Q: The target is the integron-associated effector binding protein domain-containing protein from Listeriaceae, possibly one domain of it: MKNKDIFLISETRTNNFTDPDVAVKIGGLWGQAQKYQQEGANFYGIYADYESDYKGDYTVSVASSFCPFKEAKTISIPAQKYHAFPVEKDVFATWQEIWKTELDRSYLFDYEEYSADGSIQIYIGLNT

The starting nanobody, numbered sequentially along its chain, is: EVQLVESGGGLVQAGGSLRLSCVASGIDLSEYSLAWYRQPPGNERDWVATIEFFATNYADSVKGRFTVSRDNAKNTLYLQMNSLEPEDTATYYCWDYYLDIWGQGTLVTVSS

Folding the sequences together gives this model.
């Protein structure tokens, strides 16, 4: 696998279990991304800088395949092994499935890819 | 206070079309993913469609016939229903999974 470069729009630090504002904070990142919608663009929800596992603090970022504005920072998607989860219903339900699945997760970098064709995949980083 | 209000339901003959609306207040729809569910008479709520920020998903039973869209300027979610069948008879609800908030529903009756 090789690294993939994408462009940061916005990000925040949060926790699924202890941050009462998690939904508003994540929604705000996606709300900011709406103004950069364009034909052929992919969008990314990124989960990284994990304090520990899925129960700890993490950084959530929203990014795009096109440069959204001058001086946008680049994020490199790490070249690691990933398990792909297709989103069939919604992203929240797919994360519920992931949390129930026995995986050797690396907790380095996980991402949702919102493809220009209208599909969504969630990629979970794995050890080795 | 966050509210979702559905409208546009009614009686329609099989093969017909309807467009449902879900008007949101107290939230900015550009920041949320929303879904349509339906509850056939005497049954549980079934998932119909979800609109994410940059993608949509449909239940197999409605693919190709139903289209979900949103108008962020009007803070409104739409469900365009074409080629309606009697099996589509249900109360239709919009739902926000982040806040777990449901609308009051709008009844669609499809007659043969």

A: All structures and effects on binding here are computational estimates, untested by experiment.

Q: What does Phe53Leu + Tyr97His do to the starting design?

A: Predicted binding is reduced, so the starting design remains the template. In CDR2, Leu53 still rests against target Trp30 and adds a backbone hydrogen bond to Gln34, while neighboring Phe54 gains target Tyr114. In CDR3, His97 keeps the tyrosine's contact with target Phe92 but loses Asp90. Both new side chains offer less nonpolar surface, which may explain the loss, though either could be responsible.

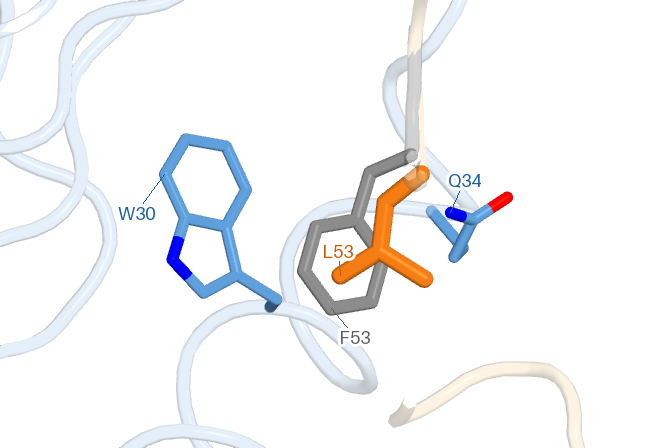
Phe53Leu is shown with target Trp30 and Gln34, with the old side chain gray, the new one orange and target residues blue. Only one of the repeated predictions is pictured each time, with dashes for its possible hydrogen bonds; a bond that most other predictions lack is treated as absent in the text.

Q: What about Phe53Arg + Phe54His?

A: Predicted affinity is far lower, and the binder has no reliable modeled position. In the template, Phe53 touches target Trp30, and Phe54 lies against Trp30, Ala33, Gln34, Gln37 and Phe43. This partly aromatic patch probably suits a phenyl ring much better than a charged arginine or polar histidine.

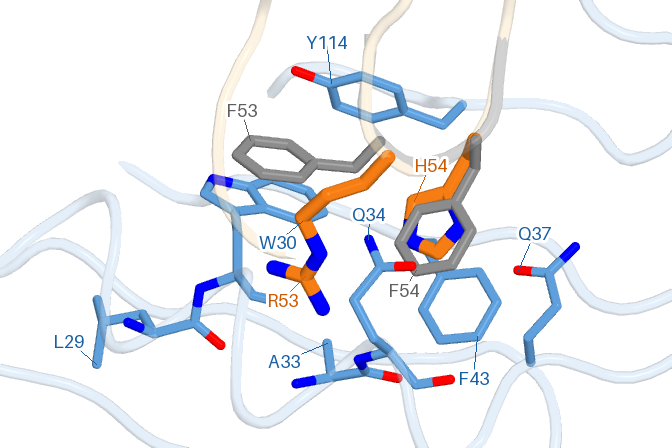
Phe53Arg + Phe54His is overlaid on the earlier pose, near target Trp30, Gln34, Gln37 and Phe43.

Q: How does Thr50Asp fare?

A: It is strongly disfavored by the calculation, which settles on no dependable complex. Thr50, in CDR2, hydrogen bonds to the backbone of target Lys89 and sits against Asp90. An aspartate would bring a second negative charge close to Asp90, so repulsion is a plausible cause.

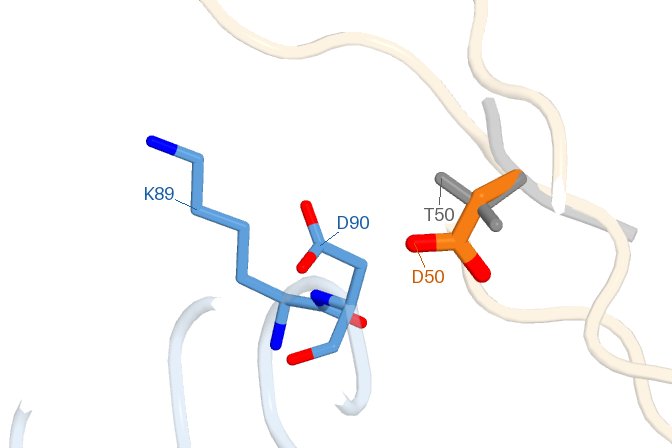
Thr50Asp is shown beside target Lys89 and Asp90.

Q: And Phe54Thr + Thr56Asn, both in CDR2?

A: Predicted binding is improved, and this design becomes the template. Thr54 touches only target Gln37, but binder Phe53 now occupies the patch that Phe54 held, contacting Trp30, Ala33, Gln34, Gln37, Phe43 and Tyr114. Where Thr56 only grazed target Gly118, Asn56 forms a backbone-to-backbone hydrogen bond with it. Binder Ser30 also gains a backbone hydrogen bond to target Gln34, while Tyr97 loses Asp90. The loop seems to sit better in this arrangement, though this design alone cannot separate the two changes.

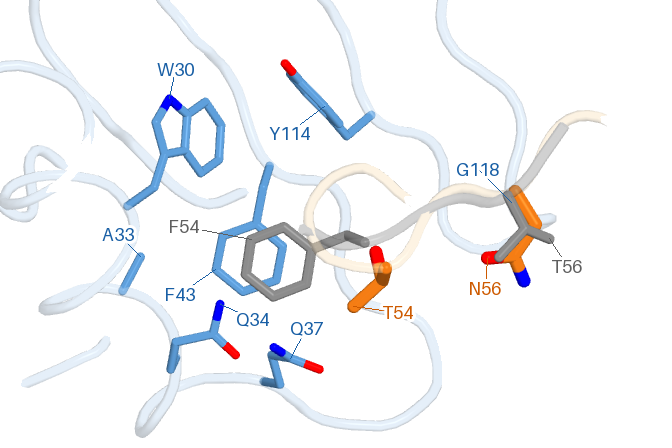
Phe54Thr + Thr56Asn is shown with target Trp30, Gln37, Phe43, Tyr114 and Gly118.

Q: What happens with Phe53Arg on this template?

A: Predicted affinity decreases sharply, and no trustworthy pose emerges. Phe53 is now the ring lying among target Trp30, Phe43 and Tyr114. Arginine would probably fit poorly there and pay a price for burying its charge.

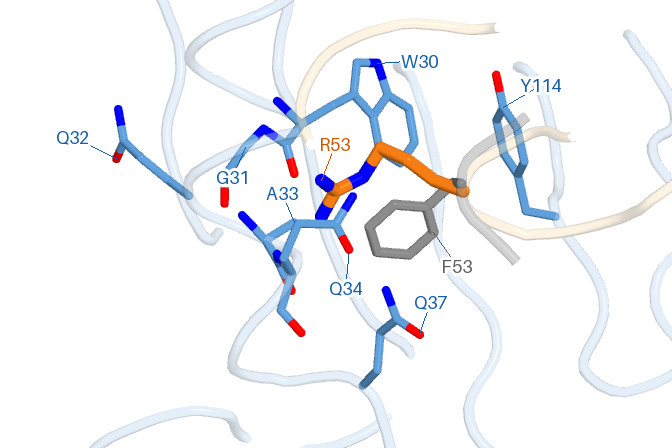
Phe53Arg is overlaid on the earlier pose, near target Trp30, Ala33, Gln34, Gln37 and Tyr114.

Q: What does Glu31Val do in CDR1?

A: Predicted binding is essentially unchanged, and the template stays. Glu31 lies against target Gly27, whereas Val31 only brushes Gln34. Binder Ser30 loses its contacts with Gln34, but Tyr32 gains target Gly27 and Trp30, and Tyr98 gains Ile26. These shifts may offset each other, and the glutamate's charge appears dispensable.

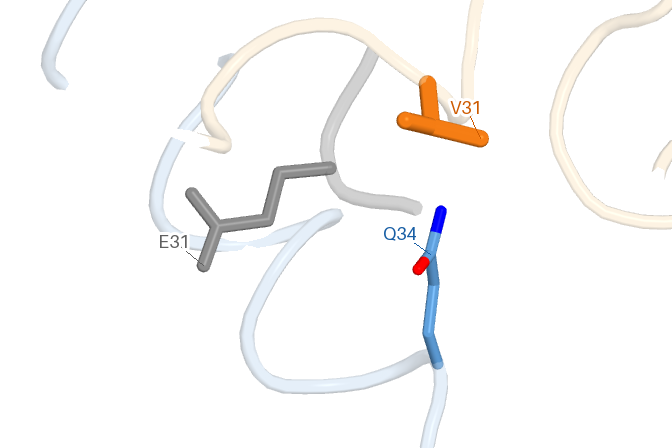
Glu31Val is shown near target Gln34, with the old binder overlaid on the new pose.

Q: What about Asn56Thr, which restores the starting residue?

A: Predicted affinity is higher, making this the new template. The hydrogen bond to target Gly118 persists, as it can when only backbone atoms are involved, and binder Thr50 loses its contact with Asp90. The contacts do not explain the gain, although threonine's preference for an extended backbone could help. The template now differs from the start only by Phe54Thr, so that change is favorable by itself.

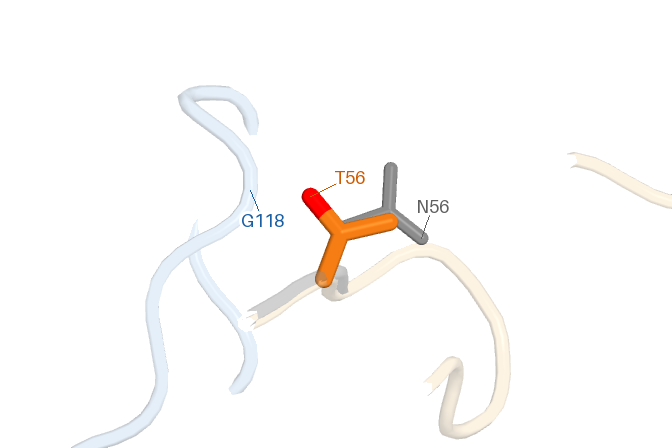
Asn56Thr is shown next to target Gly118.

Q: How does Phe53Val + Asn57Lys compare?

A: The pair is predicted to weaken binding greatly, leaving the binder's placement uncertain. Valine is hydrophobic, but probably too short to span the patch from target Trp30 to Tyr114 as Phe53 does. Asn57, also in CDR2, lies against target Glu88 and Lys89, where a lysine would meet both an opposite and a like charge. Either change may contribute.

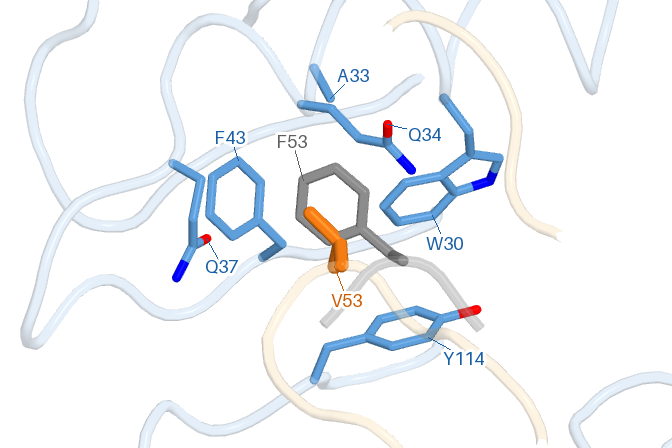
Phe53Val is shown with target Trp30, Gln34, Phe43 and Tyr114.

Q: What is the effect of Thr50His?

A: Predicted binding is greatly reduced. His50 touches target Asp90 but loses the threonine's hydrogen bond to the Lys89 backbone. CDR1 shifts too, with binder Glu31 taking over from Ser30 at target Gln34 and trading Gly27 for Gly31. The ring may be too bulky for the space beside this target loop.

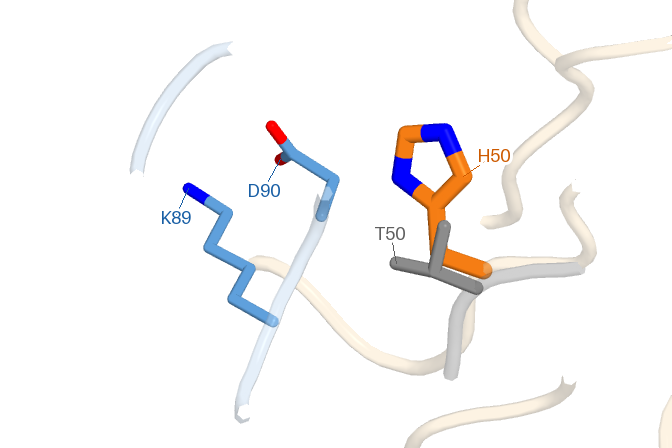
Thr50His is shown beside target Lys89 and Asp90.

Q: And Phe53Leu on its own?

A: Predicted affinity is much lower, with no convincing bound arrangement. Leucine is nonpolar but lacks the flat face that Phe53 presents among target Trp30, Phe43 and Tyr114. The first design containing Leu53 suffered less, perhaps because Phe54 was still there to fill the patch.

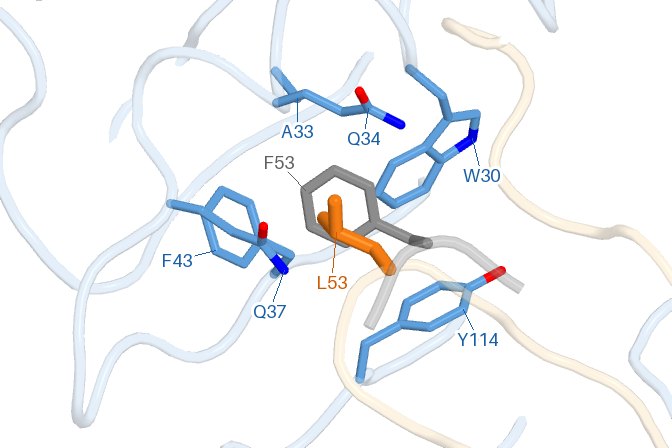
Phe53Leu is shown with target Trp30, Ala33, Phe43 and Tyr114.

Q: What comes of Glu31Ser + Asn57Trp?

A: The calculation strongly disfavors it and cannot place the binder with confidence. In the template, Glu31 touches target Gly27 and Gly28, and Asn57 touches Glu88 and Lys89. Since position 31 tolerates valine, a bulky tryptophan crowding that charged loop is the likelier problem, but serine is not tested alone.

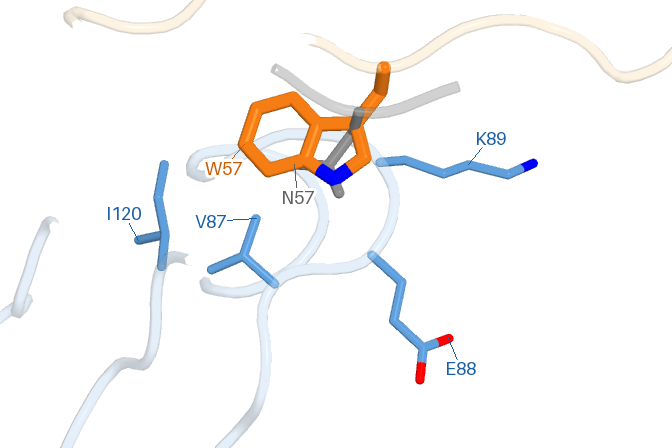
Asn57Trp is shown near target Val87, Glu88, Lys89 and Ile120.

Q: How about Thr56Ile + Asn57Lys?

A: Predicted affinity decreases. Lys57 keeps target Glu88 and Lys89 and adds a hydrogen bond to the Val87 backbone. However, Ile56 loses the backbone hydrogen bond to target Gly118, the binder's framework Asn72 loses its bond to Gln34, and binder Glu52 comes close to the like charge of target Asp90. These costs seem to outweigh the new contacts, which include binder Ala55 against Gly118.

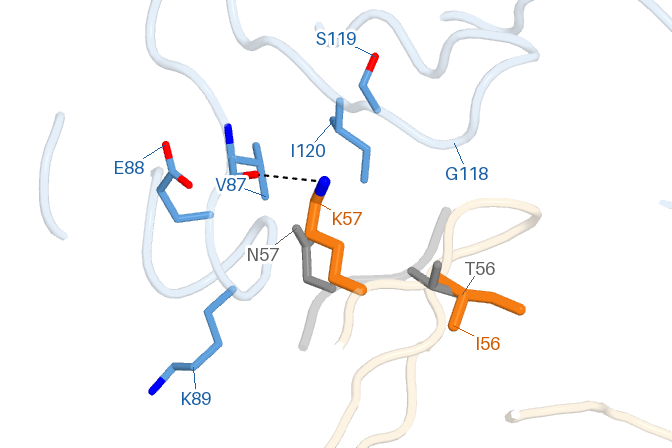
Thr56Ile + Asn57Lys is shown with target Val87, Glu88, Lys89 and Gly118.

Q: What does Ser30Val + Asn57Ala give?

A: Predicted binding is reduced. Val30, in CDR1, still touches target Gln34, as binder Asn72 does, but the backbone hydrogen bond made by Ser30 is gone. Ala57 hardly reaches target Glu88 and Lys89, which the asparagine lay against. Each change gives up an interaction, so the loss cannot be assigned to one.

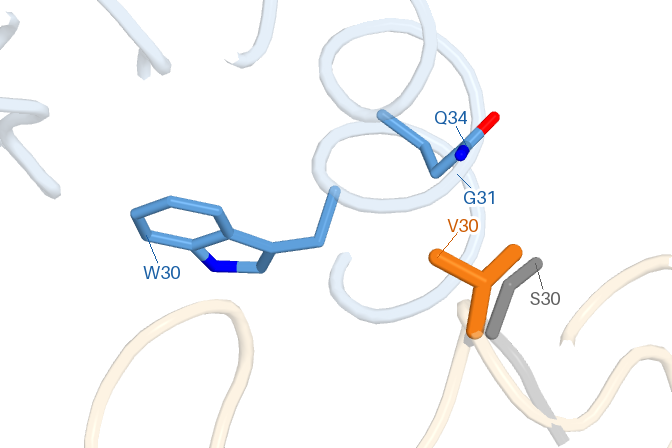
Ser30Val is shown with target Trp30, Gly31 and Gln34.

Q: What about Glu52Gln + Tyr97Trp?

A: This pair is predicted to strengthen binding and becomes the template. Gln52, in CDR2, keeps the hydrogen bond to the backbone of target Val91 and loses contact with Ile120, but no longer holds a negative charge beside Asp90. Tyr97 touched only target Phe92, whereas the larger Trp97 also reaches Ala23, Ile26 and Gly27 on a helix. Binder Glu31 replaces Ser30 at target Gln34. Less repulsion and more hydrophobic burial are both plausible, and neither is tested separately.

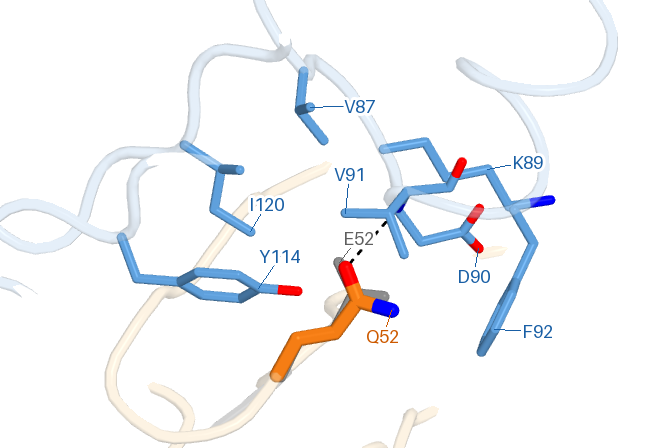
Glu52Gln is shown with target Asp90, Val91, Phe92 and Ile120.

Q: How does Tyr32Phe + Thr50Ser do?

A: Predicted affinity is far lower. Phe32, in CDR1, still lies against target Trp30 and Tyr114, but without the hydroxyl it loses the hydrogen bond to Tyr114, and its Phe92 contact also goes. Ser50 hydrogen bonds to the backbone of target Lys89, which Thr50 only skims in this template, while binder Asn57 loses Lys89 and Gln52 regains Ile120. The missing hydroxyl is a reasonable suspect, though Ser50 may share the blame.

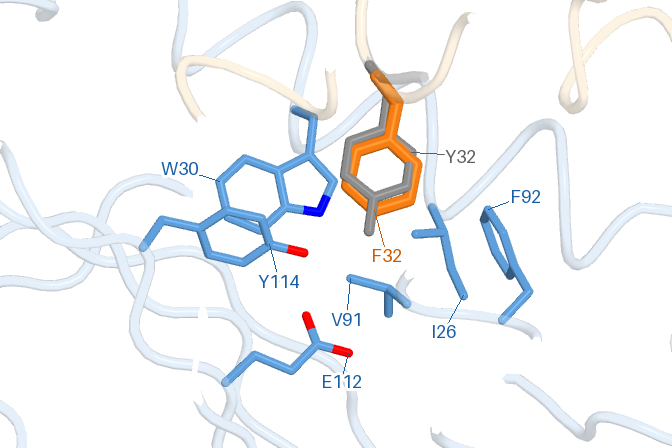
Tyr32Phe is shown with target Trp30, Phe92 and Tyr114.

Q: And Phe53Met?

A: It is predicted to weaken binding severely, and the model offers no reliable pose. Methionine is similar in bulk to phenylalanine, but flexible and not aromatic. As with leucine, hydrophobicity alone seems insufficient for the patch around target Trp30, Phe43 and Tyr114.

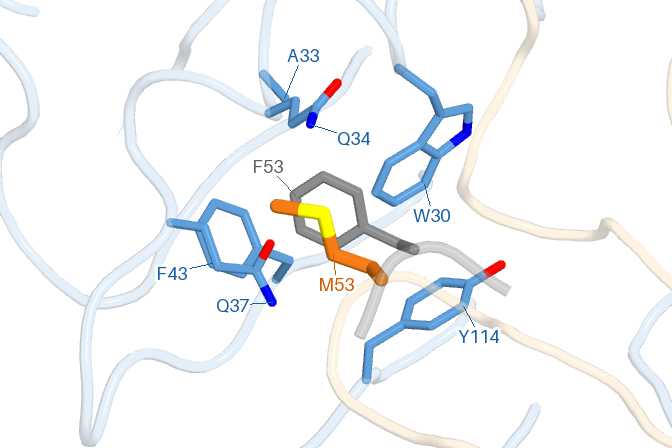
Phe53Met is shown with target Trp30, Gln37, Phe43 and Tyr114.

Q: Which design is best overall?

A: The one carrying Glu52Gln + Phe54Thr + Tyr97Trp has far higher predicted affinity than the start, with a confidently modeled interface. Its sequence is: EVQLVESGGGLVQAGGSLRLSCVASGIDLSEYSLAWYRQPPGNERDWVATIQFTATNYADSVKGRFTVSRDNAKNTLYLQMNSLEPEDTATYYCWDWYLDIWGQGTLVTVSS

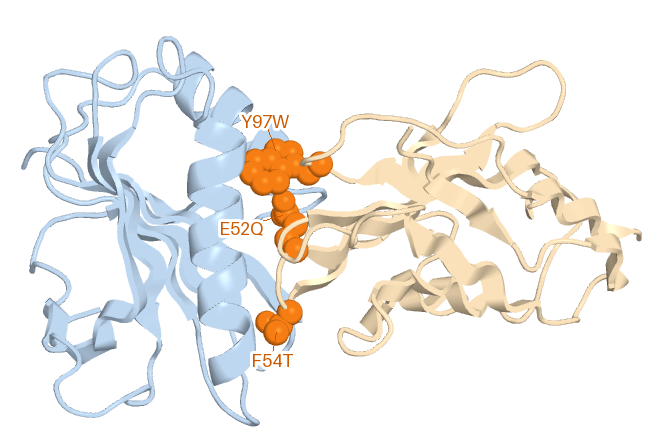
The final complex has the target in pale blue, the binder in pale orange and the side chains that differ from the start as orange spheres.

Q: What does this target want from a binder?

A: Above all, the predictions favor phenylalanine at binder position 53, set among target Trp30, Phe43 and Tyr114, with the smaller threonine beside it at 54. They also favor neutral Gln52 bonding to the target's Val91 backbone, together with a large aromatic, Trp97, bridging Phe92 and the helix at Ala23 and Ile26.

Around this core, the best design keeps polar partners: Tyr32 bonding to target Tyr114, Thr56 pairing with the Gly118 backbone, Asn57 against Glu88 and Lys89, and Asn72 bonding to Gln34. The evidence for Tyr32 and Asn57 comes from paired changes and is less certain. Position 31 tolerates at least valine.

The calculations argue against nonaromatic residues at 53, against aspartate or histidine in place of Thr50, and probably against negative charge near target Asp90.